# Minibinder variants against a bacterial secondary thiamine-phosphate synthase enzyme

Target sequence: MKVLHQFITVSTRGKRTYEITQAIQGVVRQSLVRTGVVTVFIRHTSASLVTYENVDPTAREDLHAYFERAVPEGDPNLVHTTEGSDDSTGHLRAALTRTSETFPIVCGSLTLGTWQGIFVFEHRKTAHSRVVDITAIGI

Starting binder, 73 residues: MSFKEMLKEIYEEGLKEIREEGSSILRIDPKLFYSDAELEEYGEAIIEYSPIYLYIDNEEDLKEFIEMLEANQ

The two are predicted to dock like this:
């Protein structure tokens, strides 16, 4: 039985996706796990995880544009307003996406499809430091 | 201390813990795995890496891990 844990700190610079696939692959490679799982957990309430298309950046531009329309800043029905116009919407956007992801490890590798990447999805408009836990476990 | 001496110490301490306690937790500096170039490639995100904590419960896996570290030299 092997268990490997590492956290990473991702420096974000506004609302978009930040690819972390290679960091997760590094944890899997270093763990020497041949069969098992890797879990990814983001320690924040206004940033989240998505597994998304990673070949054409316009796909992620569409994701961003959708959330700007679906969870707009300045909604008068939102009462949590003391920490800026993007704080309450940041929490809502994170709640609509993933805080954790789990991926299989098979034959020592992640089983991602050809077009799949793993991303931090930043919902705040200013610079932030985002901590992501990565744990591989298996045989 | 040389790289080889460092690996020997990691191996011997891990082996002792496995034999005495049934398992070992190794704390490994990420610089043993990542080059500076890997930290800055493409520039989409700046990522800082923590120490690695590895739980191992048998001598063969410990040996394999040490061999992997040596190969990264």
């Amino acid at each position: 039985m092997k268990v490997l844990h590492q956290f990473i700190t991702v420096s974000t610079r506004g609302k978009r996706t930040y690819e972390i696939t290679q960091a997760i692959q590094g944890v899997v490679r270093q763990s020497l796990v041949r069969t098992g799982v890797v879990t990814v957990f983001i320690r924040h309430t206004s940033a989240s995880l998505v597994t998304y298309e990673n070949v054409d950046p316009t796909a992620r531009e569409d994701l961003h544009a959708y959330f700007e329309r679906a969870v707009p800043e300045g909604d008068p029905n939102l009462v949590h307003t003391t920490e800026g116009s993007d704080d309450s919407t940041g929490h809502l956007r994170a709640a609509l996406t993933r805080t954790s992801e789990t991926f299989p490890i098979v034959c020592g590798s992640l089983t991602l499809g050809t077009w799949q990447g793993i991303f931090v999805f930043e919902h705040r408009k200013t610079a932030h430091s985002r901590v992501v836990d990565i744990t591989a476990i298996g045989i | 201390m040389s790289f080889k001496e460092m690996l020997k110490e990691i191996y011997e301490e891990g082996l002792k813990e496995i034999r005495e306690e049934g398992s070992s937790i190794l704390r490994i500096d990420p610089k043993l795995f990542y080059s500076d170039a890997e930290l800055e490639e493409y520039g989409e995100a700046i990522i800082e890496y923590s120490p690695i904590y590895l739980y191992i419960d048998n001598e063969e896996d410990l040996k394999e891990f040490i061999e992997m570290l040596e190969a990264n030299q």

The site on the enzyme centres on its N-terminal strand, from Lys2 to Ser11, and takes in nearby residues such as Tyr18, Ala23, Gln30 and Leu32. Binder strands 3 and 4 pair with that strand through backbone hydrogen bonds, while binder helix 2 lies against target Leu32.

All structures and binding effects here are computed, not measured. Each variant is made from the template, the best design so far. Below, target residues are labelled as such, and all others belong to the binder.

## Variant 1

With Glu48 to Asp and Asp61 to Ala, predicted affinity goes down. Asp48 keeps the backbone pairing with target Thr9. Asp61 in helix 2 forms a salt bridge with target Lys2, which the uncharged alanine scarcely reaches. That loss is a plausible cause, though Asp48 may also contribute.

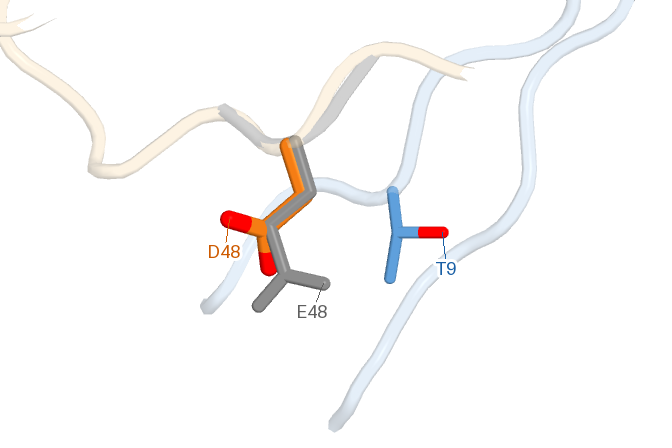
Glu48 to Asp beside target Thr9, with the old side chain gray, the new one orange and the target blue. The close-ups each come from a single predicted structure, whose polar contacts are dashed; the text counts only contacts that most of the models share.

## Variant 2

Introducing Leu39 to Glu and Glu48 to Gln greatly raises predicted affinity. Position 39, in strand 2, has no lasting target contact in either form, and Gln48 pairs with target Thr9 just as glutamate does. These contacts do not explain the gain, though relocating a negative charge may matter. This variant becomes the template.

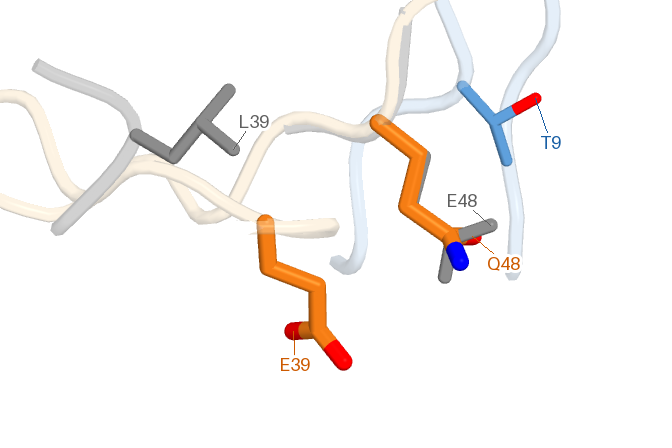
Glu48 to Gln and Leu39 to Glu, with target Thr9.

## Variant 3

After Phe33 to Tyr and Glu44 to Lys, modelled affinity is far lower. Either ring at position 33 rests on target Gln30. In the template, loop residue Glu44 has a salt bridge to target Arg16, a backbone hydrogen bond to target Arg13 and contact with target Tyr18. Lysine only grazes target Arg13, probably because the arginines repel it.

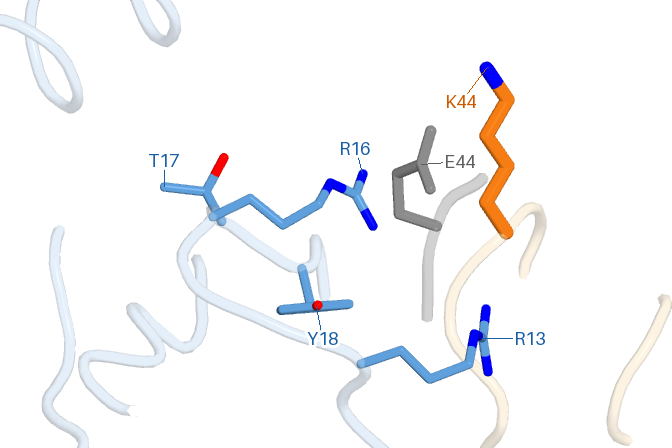
Glu44 to Lys, with target Arg13, Arg16 and Tyr18.

## Variant 4

Ile47 to Gly and Gln48 to Pro are predicted to make the design bind worse. Glycine gives up the packing on target Ile8, and proline, though still hydrogen-bonded to target Thr9, lacks the amide hydrogen for regular strand pairing. Ile46 also loses its pairing with target Ser11, suggesting that strand 3 is distorted.

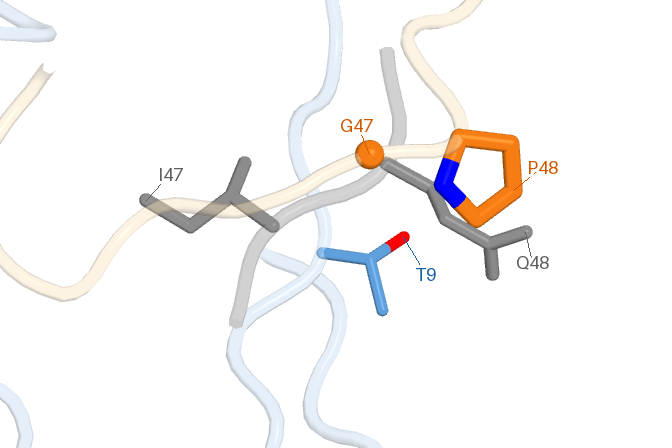
Ile47 to Gly and Gln48 to Pro near target Thr9, with the old binder laid onto the new pose.

## Variant 5

With Leu54 to Val and Glu64 to Arg, computed affinity drops. Valine in strand 4 still meets target Leu4. Glu64 lies against target Leu32 and forms a salt bridge with target Arg34, whereas arginine loses the bridge and most of that contact. The charge reversal may therefore be the costly change.

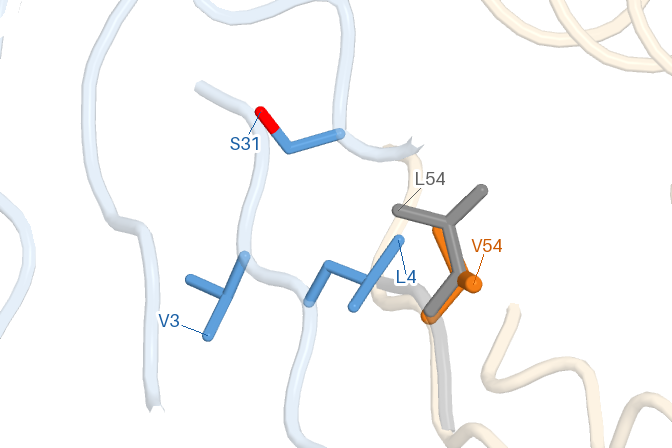
Leu54 to Val, with target Val3, Leu4 and Ser31.

## Variant 6

Introducing Met1 to Gln and Ile52 to Ala raises predicted affinity. Position 1 has no persistent target contact before or after. Ala52 in strand 4 keeps isoleucine's contacts with target Leu4 and Gln6, and Tyr49 gains one with target Ala23. The smaller side chain may let the strands settle closer, though its effect is not isolated. Both mutations enter the template.

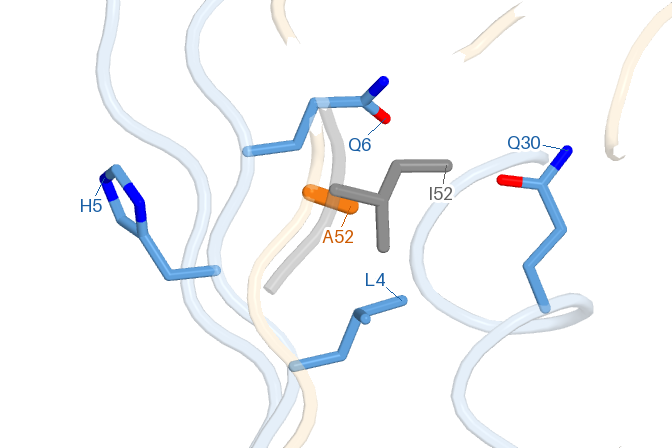
Ile52 to Ala, with target Leu4, Gln6 and Gln30.

## Variant 7

After Phe33 to Arg and Tyr53 to Ile, expected affinity is lower. Arg33 still leans on target Gln30, and Ile53 keeps the backbone pairing with target His5. Elsewhere, Tyr34 loses its hydrogen bond to target Gln30 and Tyr55 leaves target Met1, while Ile47 and Ile56 gain contacts. These mixed shifts offer no clear cause.

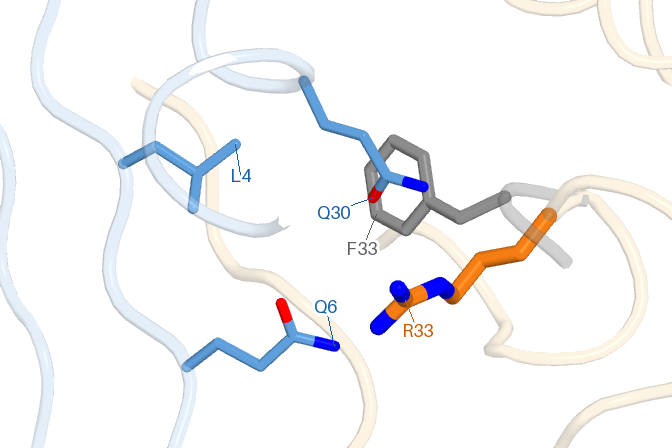
Phe33 to Arg, with target Leu4, Gln6 and Gln30.

## Variant 8

Glu44 to Asp and Ala45 to Pro leave predicted binding about the same. Asp44 forms salt bridges with target Arg13 and Arg16, suggesting that charge matters more here than length. Pro45 retains alanine's contact with target Tyr18 and adds target Val10, while Tyr42 leaves target Gln22. Neither mutation is kept.

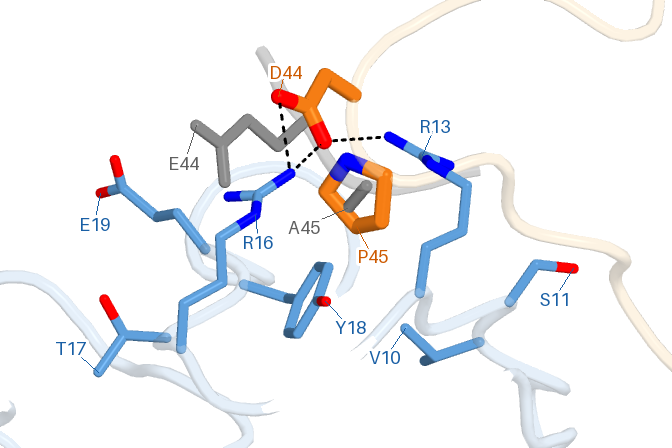
Glu44 to Asp and Ala45 to Pro, with target Val10, Arg13, Arg16 and Tyr18.

## Variant 9

With Phe33 to Trp and Tyr55 to Ile, modelled affinity falls. Tryptophan stays on target Gln30 without gaining a partner. Ile55 preserves the pairing and packing with target Val3 but misses target Met1, and Tyr49 comes off target Gln6. The larger ring may disturb nearby packing, but the cause is uncertain.

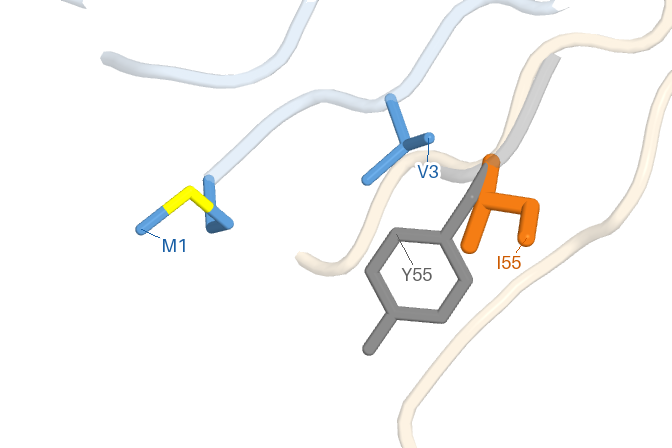
Tyr55 to Ile, with target Met1 and Val3.

## Variant 10

Introducing Phe33 to Leu and Tyr42 to Val keeps predicted affinity roughly level. Leu33 still contacts target Gln30 and adds a backbone hydrogen bond to it, while Val42 still reaches target Gln22. Tyr34 gains contacts with target Gln6 and Gln30 as Tyr49 leaves target Ala23. Neither replaced ring seems essential, and the template stands.

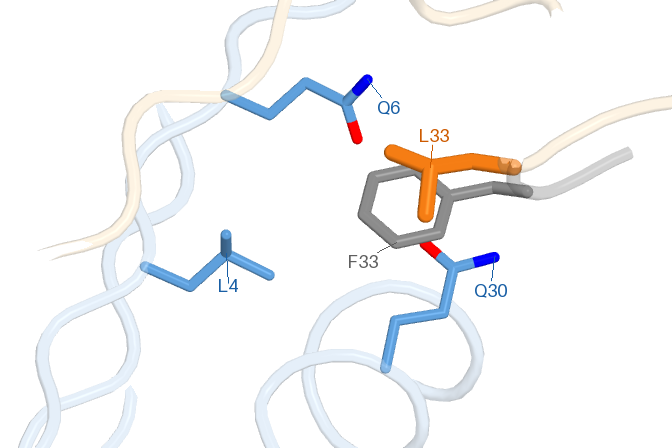
Phe33 to Leu, with target Leu4, Gln6 and Gln30.

## Variant 11

After Leu54 to Pro and Tyr55 to His, computed affinity is much lower. Contacts with target Leu4 and Val3 persist, but position 55 and Asp57 both let go of target Met1, with Asp57 losing a hydrogen bond. Proline fits poorly within a strand and may bend this end of strand 4 away.

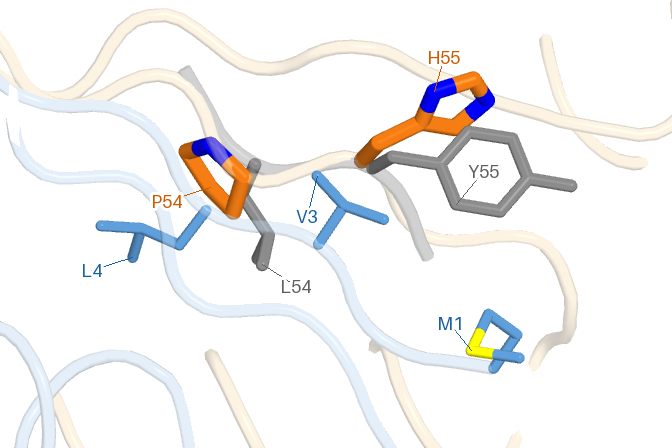
Leu54 to Pro and Tyr55 to His, with target Met1, Val3 and Leu4.

## Variant 12

Ile46 to Asp and Ile47 to Asn are expected to weaken binding. Position 46 loses its backbone pairing with target Ser11, and Asn47 only brushes target Ile8, which isoleucine covers. Tyr42, Glu44 and Ala45 also lose contacts. Replacing two hydrophobic, strand-favoring residues with polar ones probably loosens the whole segment.

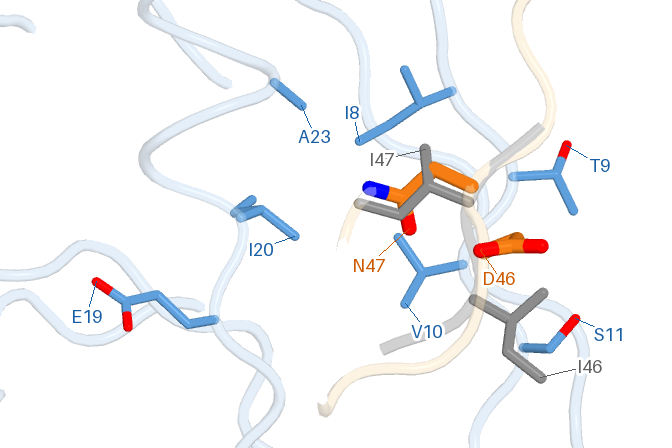
Ile46 to Asp and Ile47 to Asn, with target Ile8, Thr9, Val10 and Ser11.

## Variant 13

With Ala52 to His and Glu64 to Asp, predicted affinity drops sharply. Histidine adds hydrogen bonds to target Gln6 and Gln30, yet Tyr49 leaves target Gln6 and Ala23, and Ser50 loses its backbone bond to target Gln6. The ring may wedge its neighbours away. The shorter Asp64 hardly reaches target Leu32 and may share the blame.

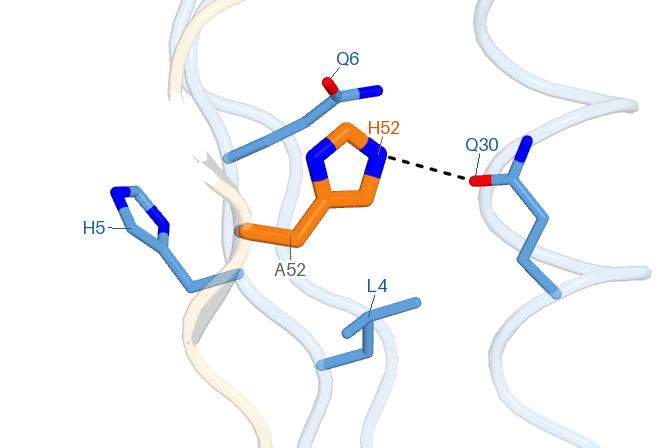
Ala52 to His, with target Leu4, Gln6 and Gln30.

## Variant 14

Introducing Ser50 to Gly and Tyr55 to Ala leaves modelled affinity about the same. Their side-chain contacts with target Phe7, Met1 and Val3 disappear, and Ala52 leaves target Leu4. Both mutated positions keep their backbone hydrogen bonds, however, and Pro51 now meets target Phe7, which may compensate. The template is unchanged.

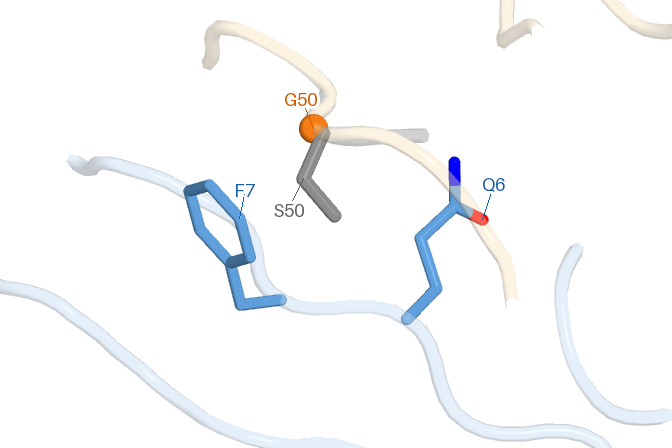
Ser50 to Gly, with target Gln6 and Phe7.

## Variant 15

After Tyr42 to Asn and Tyr49 to His, expected affinity is much the same. Asn42 leaves target Gln22 and only skims target Glu19. His49 loses target Ala23 but stays on target Gln6 and Ile8, and its new hydrogen bond to that glutamine may offset the losses. Neither mutation is carried forward.

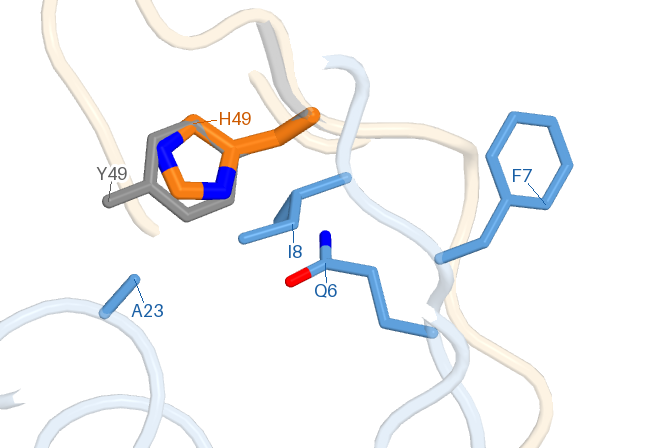
Tyr49 to His, with target Gln6, Ile8 and Ala23.

## Variant 16

Gln48 to Asp and Phe65 to Trp make predicted binding worse. Asp48 still pairs with target Thr9, and Trp65 stays on target Leu32 while adding a hydrogen bond to the backbone of target Gln30. However, Glu44 loses its bonds to target Arg13 and Arg16, and Tyr42 leaves target Gln22. An acid at position 48 may be unfavorable, consistent with variants 1 and 2, though the tryptophan could contribute.

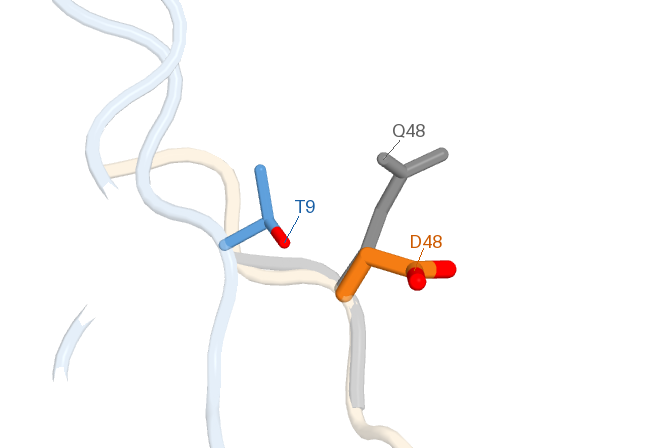
Gln48 to Asp, with target Thr9.

## Final design

Variant 6 is the overall best and is predicted to bind far better than the starting design. It carries Met1 to Gln, Leu39 to Glu, Glu48 to Gln and Ile52 to Ala, and its interface is modelled with confidence.

Final sequence: QSFKEMLKEIYEEGLKEIREEGSSILRIDPKLFYSDAEEEEYGEAIIQYSPAYLYIDNEEDLKEFIEMLEANQ

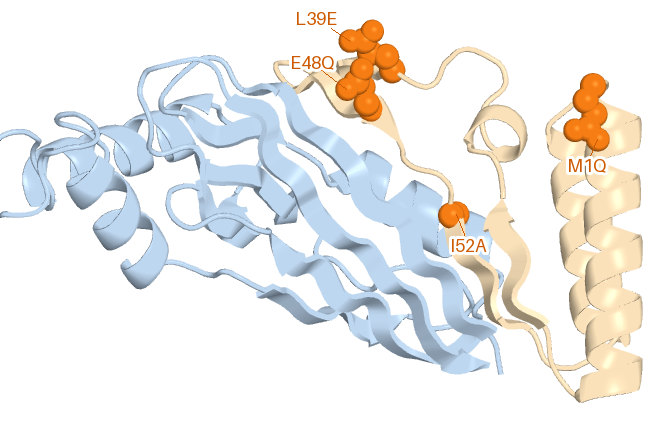
The final complex, with the target pale blue, the binder pale orange and side chains that differ from the start as orange spheres.

## What the target wants

The predictions favor intact backbone pairing from binder positions 46, 48, 50, 53 and 55 to the target's N-terminal strand. Hydrophobic residues flank it, with Ile47 on target Ile8, Leu54 on target Leu4, and Phe65 and Met68 on target Leu32. Acids suit both ends, at position 44 facing target Arg16 and position 61 facing target Lys2.

Because the mutations come in pairs, individual preferences are inferences. They point to neutral glutamine at 48, a small residue at 52 and glutamate at 64, with some latitude at 42, 49, 50 and 55. They argue against positive charge at 44 or 64, acids at 48, bulk at 52, and glycine or polar replacements for the isoleucines of strand 3. Proline appears tolerated at 45 but is best avoided at 48 and 54, within the paired strands.